Tuning a nanobody against a PemK/MazF family toxin

A methionine lay in the middle of the site, on a largely helical surface where oily side chains were bordered by charged ones. The target was a PemK/MazF family toxin of a type II toxin-antitoxin system from Nitrososphaerota, possibly a single domain of it. Every structure and binding outcome here was predicted from modeled complexes, not measured.

Target: MIADQGMVDKTFKSQSGRNFVIKYVPVSNGCIILISEDSDQIGAISVSISSSNKSNTAKVIPSKYDSIFINTISEMVSRMKNGICITSLYSLKQLTLDDMKIIMDQIRDLIRT

Starting nanobody: QVQLQESGGGLVQAGGSLRLSCTTSGLTFSDSLLSWFRQAPGEEREFVGAISGSSGLTDYADSVKGRFTISRDNAKNTFYLQMNSLKTEDTAVYYCAALSYSVLTDAEAPIYWGQGTQVTVSS

Computed backbone of the complex, before any changes:
């Protein structure tokens, strides 16, 4: 129903107790993923494009924190979709590796449904 | 089995340079976020910097920006931390880490850690 026509939301808590929301908007040639901590805000923005065996990533809006992580998410998703992924990440402070792992796992679960 | 091993640590005078290596086995670099951390005695482990295995983009903690550089050599399954203009405050055990993910499977993204290598910066 809604997943094929619109946005899918997922809320979860990381191991460190931080609260995140993922909003996922699939389209025919890719998706938009919005990740925000506590409040619903746009943060850093990264765009990745994957086709066949090639992918390219552009950092559109840099982050005070975690620029490398948002790029990594966009790369992972664009490769899974073989298409375009636009990703936004808003966080209150630097993510730990454990925070990053959980966010990636939740995104992978969300995309595969 | 995935293994990470740091090397290149040692004693260096302030203002000097040192290059750390993290040699890996069992990792696919294009599916990994490759990171360096450090821990001084009595302190929590601190992020130093990271490089994306797929894109090669890097990011650094503010305390090391402009002095440290991360690079990779996919053919050798190795990534590096070049440390220049070292300060006594950089004295720590340095750890490499990898957050590995898969675009082809449902497997969770494991985190792997190296054993650590000591860097001591003397005045």
């Amino acid at each position: 129903m809604i997943a094929d026509q619109g946005m899918v939301d997922k809320t979860f808590k990381s191991q460190s107790g931080r609260n995140f929301v993922i909003k996922y908007v699939p389209v025919s040639n890719g998706c938009i993923i919005l990740i925000s901590e506590d409040s619903d805000q746009i943060g850093a923005i990264s765009v990745s494009i994957s086709s066949s065996n090639k992918s390219n990533t552009a950092k559109v809006i840099p982050s005070k924190y975690d620029s490398i992580f948002i790029n990594t998410i966009s790369e992972m998703v664009s490769r899974m979709k073989n298409g375009i992924c636009i990703t936004s990440l808003y966080s209150l402070k630097q993510l730990t590796l454990d925070d990053m792992k959980i966010i990636m796992d939740q995104i992978r679960d969300l995309i595969r449904t | 089995q995935v293994q990470l091993q740091e090397s290149g640590g040692g004693l260096v005078q302030a203002g000097g340079s040192l290059r750390l290596s993290c040699t890996t086995s069992g990792l696919t670099f294009s599916d990994s976020l490759l990171s360096w951390f450090r821990q001084a005695p009595g302190e929590e482990r601190e992020f130093v910097g990271a490089i994306s295995g797929s894109s090669g983009l890097t990011d650094y903690a503010d305390s090391v920006k402009g002095r440290f550089t991360i690079s990779r050599d996919n053919a050798k399954n190795t990534f590096y931390l070049q440390m220049n203009s070292l300060k006594t405050e950089d004295t720590a055990v340095y750890y490499c880490a990898a957050l590995s993910y898969s675009v082809l499977t449902d497997a969770e993204a494991p985190i792997y850690w190296g054993q650590g290598t000591q860097v001591t910066v003397s005045s």

Residues are numbered sequentially along each chain, without an antibody scheme. All swaps were in the binder's CDR loops, and each trial was compared with the current lead, initially the starting nanobody.

The first trial combined S55G, L99E and S102F. Binder Ser55 had hydrogen-bonded to target Glu75, Leu99 had rested against target Met100, Lys101 and Met104, and Ser102 had grazed target Arg108. The predicted loss was large. No reliable binding arrangement emerged, so the cause was uncertain, although burying a carboxylate among methionines would plausibly be costly.

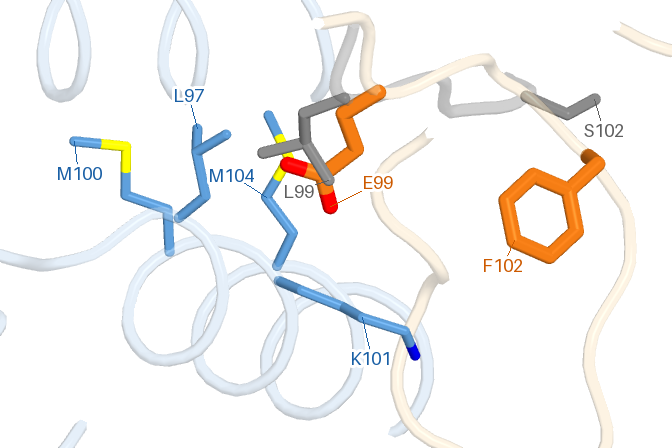
L99E and S102F, with the variant overlaid on the earlier pose near target Met100, Lys101 and Met104; old side chains are gray, new ones orange and target residues blue. Dashes in these pictures mark polar contacts in a single prediction; a bond that most other predictions lack is treated as absent in the text.

Next came S52W, L57S and E108N. In CDR2, Ser52 had hydrogen-bonded to target Glu75 and Leu57 had touched target Asn71; in CDR3, Glu108 had paired with target Lys101 while sitting near the like charge of Asp105. Predicted affinity was lower. Trp52 leaned on target Ile68 and Thr72, while Ser57 and Asn108 hardly reached the target. The added bulk apparently did not repay the lost polar bonds.

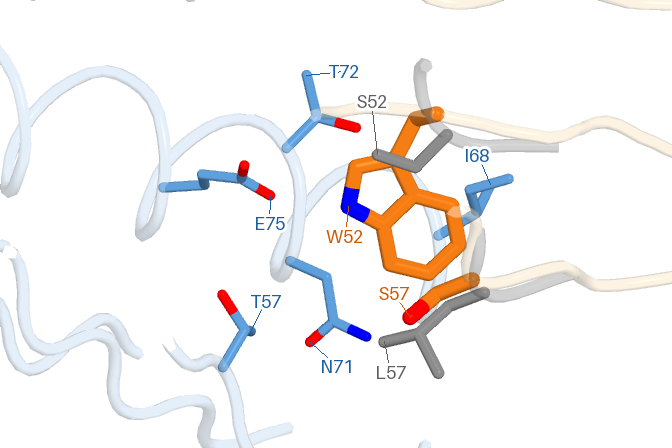
S52W and L57S near target Ile68, Asn71, Thr72 and Glu75.

D31G and D59N removed acidic side chains: Asp31 in CDR1 had formed a salt bridge with target Arg79, and Asp59 in CDR2 had lain against target Ile68. The pair was predicted to weaken binding. Asn59 kept its contact but Gly31 held none, suggesting that leaving the arginine unpartnered contributed.

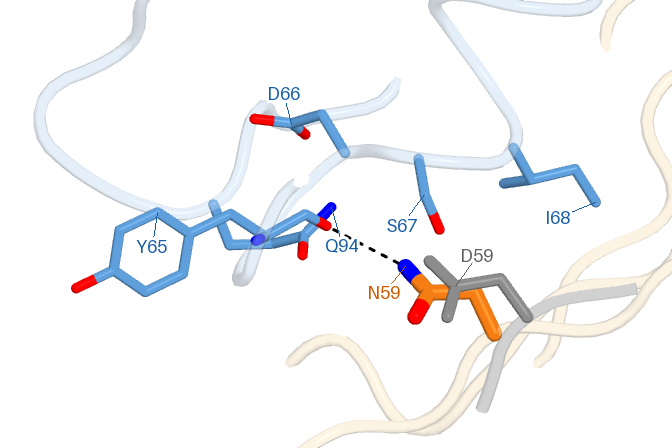
D59N near target Tyr65, Ser67 and Ile68.

L57I and D59T put branched side chains where the binder had met target Asn71 and Ile68. The predicted effect was negative. Thr59 still met Ile68, but Ile57 only skimmed the surface and binder Ser55 lost its bond to target Glu75. Branching close to the backbone may have shifted CDR2.

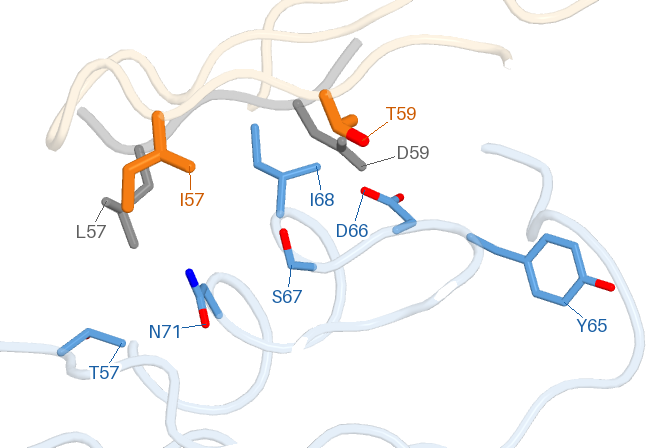
D59T and L57I near target Thr57, Ile68 and Asn71.

D31N and E108R altered the binder's salt-bridge partners for target Arg79 and Lys101, respectively. This was a predicted gain, and both swaps entered the current lead. Asn31 hydrogen-bonded to Arg79, while binder Arg108 lay along target Asp105 and bridged to Asp109. Replacing a repelled carboxylate with a positive charge probably suited this acidic stretch of helix, though neither swap was tested alone.

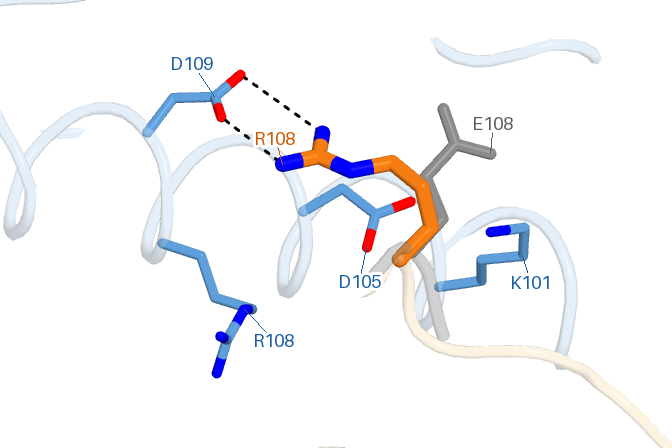
E108R near target Lys101, Asp105 and Asp109.

R108D and A109P followed. Binder Arg108 had engaged target Asp105 and Asp109, while Ala109 had touched target Met104 and bonded through its backbone to Lys101 and Asp105. The variant was inferior by the score. Asp108 placed a negative charge beside target Asp105, and Pro109, lacking a backbone NH, kept only the bond to Lys101. Repulsion was a likely contributor.

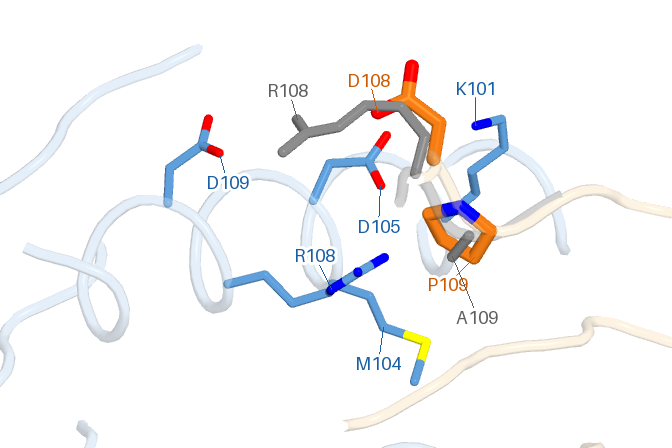
A109P and R108D near target Lys101, Met104, Asp105 and Asp109.

N31L and D59F made polar positions hydrophobic. Asn31 had bonded to target Arg79, and Asp59 to the backbone of target Ser67, beside Ile68. Binding was predicted to weaken. Leu31 rested on Arg79 and Phe59 spread over target Tyr65, Asp66 and Ile68, but binder Ser52 and Ser55 released target Glu75. The ring may have pushed CDR2 out of position.

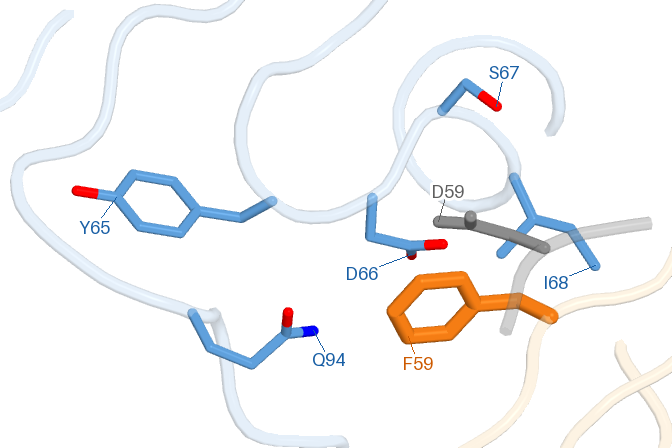
D59F near target Tyr65, Asp66, Ser67 and Ile68.

L57T and Y101K changed the leucine touching target Thr57 and Asn71 and the CDR3 tyrosine covering target Met76 and Met104. Predicted affinity was much lower. Binder Thr57 only brushed target Ile68, Lys101 of the binder found no stable partner, and its Val103 left target Arg79 and Met80. A charged, flexible chain was probably a poor cover for methionines.

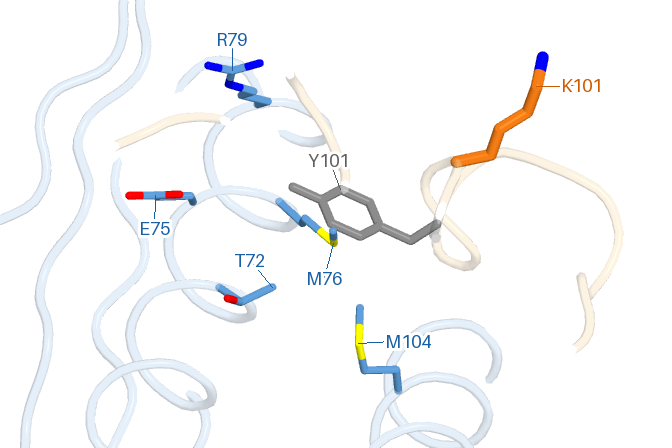
Y101K near target Thr72, Met76, Arg79 and Met104.

S32A and P110Q concerned the margins: Ser32 had no lasting target contact, and Pro110 had just grazed target Lys101. The predicted effect was positive, and both were carried forward. Neither new residue held a contact, so the interface did not explain the gain; a change in loop conformation was one possibility.

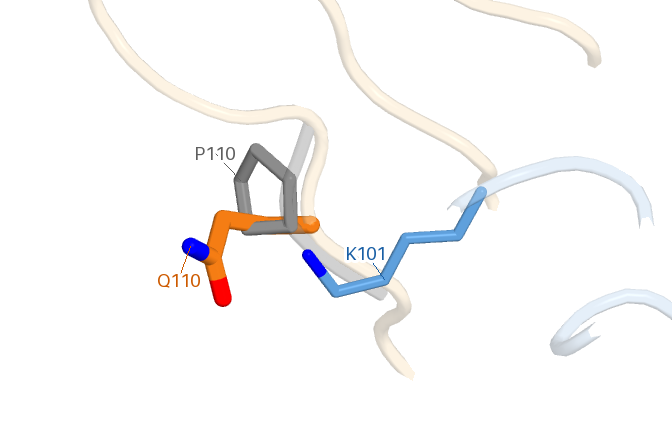
P110Q near target Lys101.

N31E and S54L replaced the asparagine bonded to target Arg79 and a CDR2 serine loosely adjoining target Glu75 and Arg79. Predicted affinity was essentially unchanged, and the current lead stayed. Glu31 formed a salt bridge with Arg79, and Leu54 lay against Glu75 and Arg79. Such contacts may bring little once the cost of shedding water is paid.

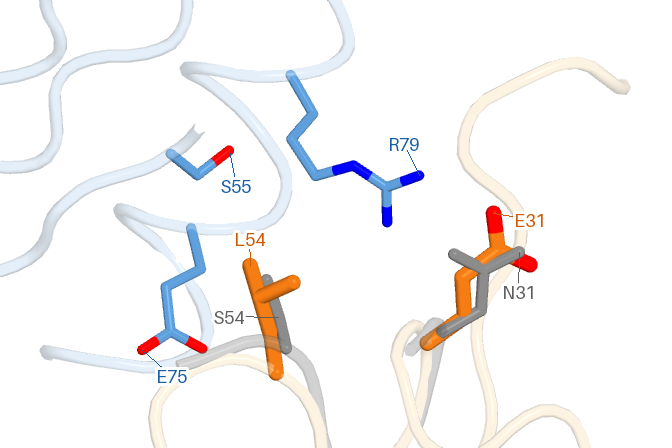
S54L and N31E near target Ser55, Glu75 and Arg79.

S30K, Y101N and R108I came together. Ser30's backbone had bonded to target Arg79; Tyr101 had also bonded to it while covering target Thr72, Met76 and Met104; binder Arg108 had bridged target Asp105 and Asp109. The result was a predicted loss. Lys30 held no contact, Asn101 kept only Met76, and Ile108 touched Asp105 without pairing charges. Any of these could have contributed.

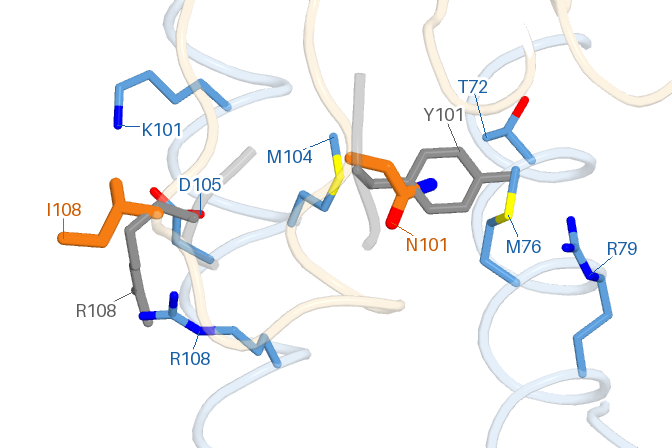
Y101N and R108I near target Met76, Arg79, Met104 and Asp105.

S30T, L57V and R108Y revisited the binder's contacts with target Arg79, with Thr57 and Asn71, and with Asp105 and Asp109, respectively. The variant was about level by the score and was not adopted. Thr30 kept the backbone bond, Val57 made only slight contact, and Tyr108 lay along the target helix, hydrogen-bonding to Asp109. A positive charge therefore seemed dispensable at binder position 108 if another long hydrogen-bond donor took over.

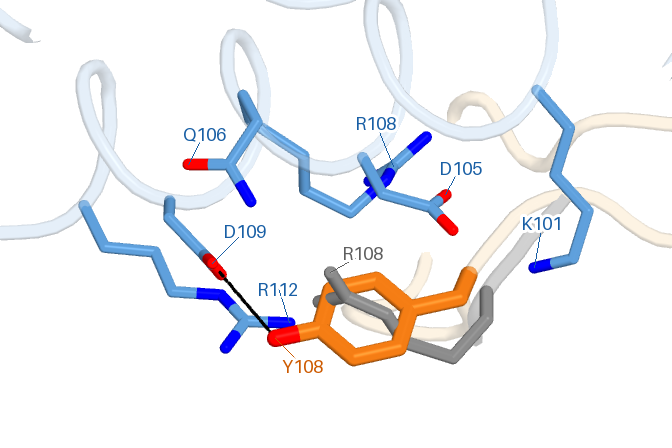
R108Y near target Asp105, Arg108 and Asp109.

L99F enlarged the residue nestled against target Met100, Lys101 and Met104, while R108D reversed the charge facing target Asp105 and Asp109. Predicted affinity was lower. Phe99 additionally reached target Leu97, and Asp108 bridged to target Arg108 but sat close to Asp105. Binder Ser102 and Thr105 lost their backbone bonds to that arginine. Either crowding or repulsion might have disturbed CDR3.

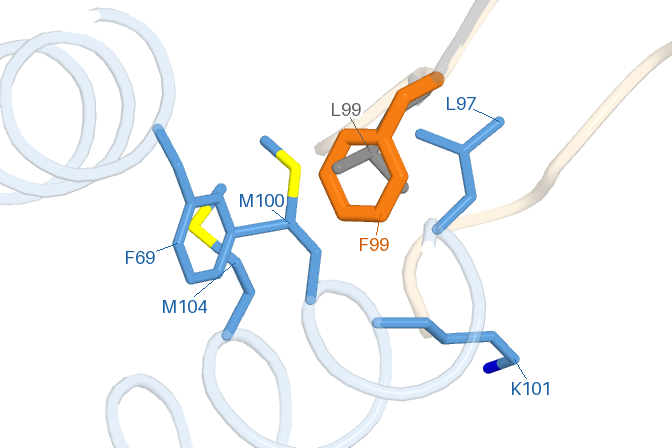
L99F near target Phe69, Leu97, Met100 and Met104.

A50G and S55N modified CDR2, where Ala50 had touched target Ile68 and Ser55 had bonded to target Glu75. The predicted effect was neutral, leaving the current lead in place. Gly50 mostly lost touch with Ile68, but Asn55 preserved the bond and binder Ser54 added its own. Glu75 seemed to accept either small donor.

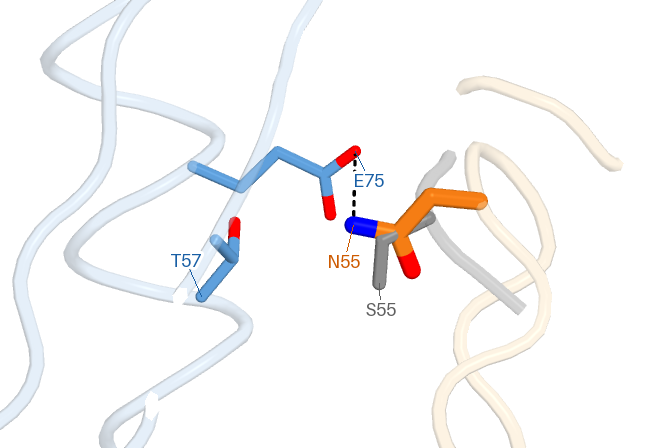
S55N near target Thr57 and Glu75.

S30E and Y101T changed the serine whose backbone held target Arg79 and the tyrosine spanning target Thr72, Met76, Arg79 and Met104. They were predicted to weaken binding. Glu30 scarcely met Arg79 despite its opposite charge, and Thr101 retained only Met104. Threonine was probably too short to span the patch.

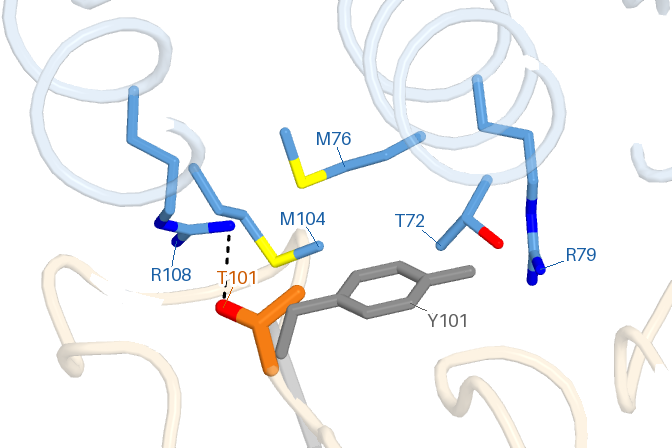
Y101T near target Thr72, Met76, Arg79 and Met104.

L57P and Y101S replaced the leucine against target Thr57 and Asn71 and that same tyrosine over the methionines. The design was inferior by the score. Pro57 made only glancing contact, Ser101 kept just target Met76, and binder Ser30 and Asn31 let go of target Arg79. The ring may have helped hold that arginine in place for CDR1.

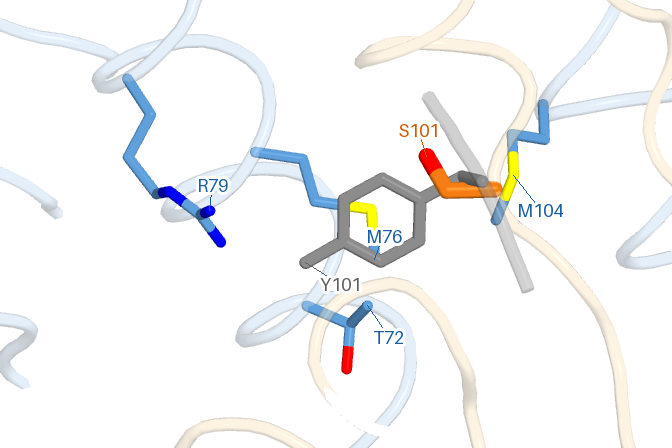
Y101S near target Thr72, Met76, Arg79 and Met104.

F29L, A109P and I111V were tried together. Phe29 had made no lasting target contact; Ala109 had touched target Met104 and formed backbone bonds to Lys101 and Asp105; Ile111 had met target Leu97, Asp98 and Lys101. The set was predicted to strengthen binding and became the current lead. Leu29 stayed clear of the target, Val111 kept Leu97 and Lys101, and Pro109 traded the backbone bonds for a fit against target Met104, Asp105 and Arg108. Proline may have stiffened the loop usefully, and its earlier loss may have owed more to the accompanying R108D.

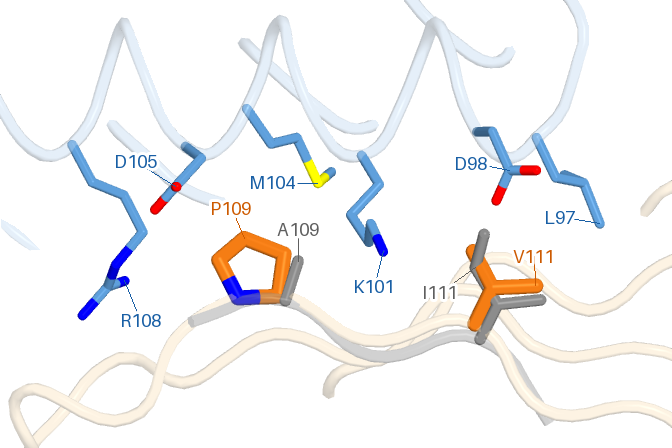
A109P and I111V near target Leu97, Lys101, Met104, Asp105 and Arg108.

Y101H and D106I exchanged the tyrosine over target Thr72, Met76, Arg79 and Met104 and an aspartate only loosely near target Arg108 and Arg112. The predicted effect was strongly negative. His101 kept the methionines but lost Thr72 and the bond to Arg79, while Ile106 remained peripheral. A shorter ring and one less negative charge near the arginines could both have mattered.

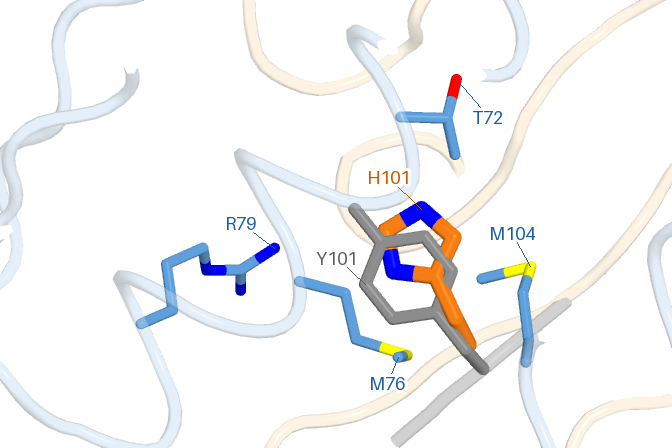
Y101H near target Thr72, Met76, Arg79 and Met104.

S52V and S102V replaced serines that had bonded to target Glu75 and, through the backbone, to target Arg108. A large loss was predicted. Val52 touched target Ile68 instead, Val102 barely reached the arginine, and binder Tyr101 lost its bond to target Arg79. Valine cannot donate a side-chain hydrogen bond, and its branching may have distorted both loops.

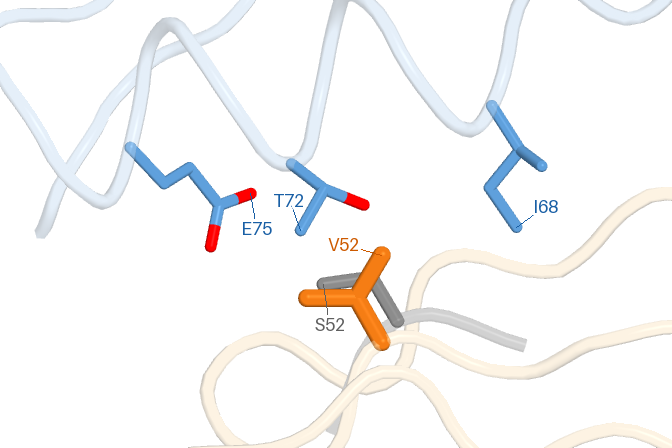
S52V near target Ile68, Thr72 and Glu75.

The best design overall carried F29L, D31N, S32A, E108R, A109P, P110Q and I111V. It was far superior to the start by the score, with a confidently modeled interface.

Final nanobody: QVQLQESGGGLVQAGGSLRLSCTTSGLTLSNALLSWFRQAPGEEREFVGAISGSSGLTDYADSVKGRFTISRDNAKNTFYLQMNSLKTEDTAVYYCAALSYSVLTDARPQVYWGQGTQVTVSS

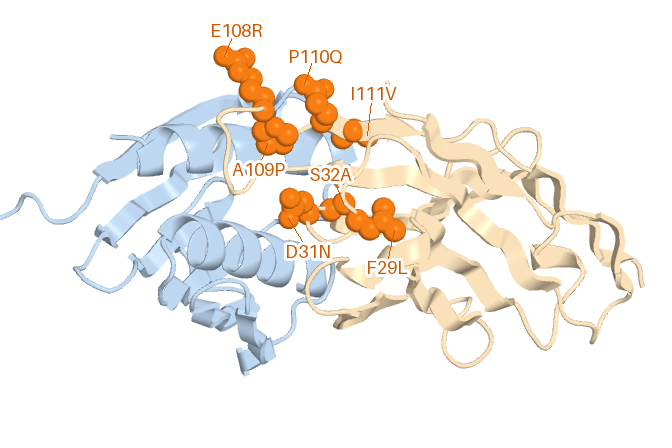
The final complex, with the target pale blue, the binder pale orange and side chains that differ from the start as orange spheres.

Because swaps always came in groups, the lessons for single positions remain inferences. The predictions favored a hydrophobic core: binder Leu99 against target Phe69, Met100 and Met104, Leu33 and Ala50 at target Ile68, and framework Phe37 and Trp113 with Val111 around target Leu97. Above all, they favored binder Tyr101, whose ring covered target Met76 and Met104 while it hydrogen-bonded to Arg79. Every variant that replaced it had lower predicted affinity.

Around that core, the predictions favored small donors at binder positions 52 and 55 for target Glu75, a polar partner at 31 for target Arg79, and a CDR3 backbone able to bond to target Arg108. Binder position 108 did best with arginine or tyrosine facing target Asp105 and Asp109, and the best design followed it with proline. Keeping binder Asp59 and Leu57 was also favored, though valine at 57 appeared tolerable. The changes to avoid, by these predictions, were charge in the methionine patch, aspartate beside target Asp105, and hydrophobic replacements for binder Ser52 and Ser102.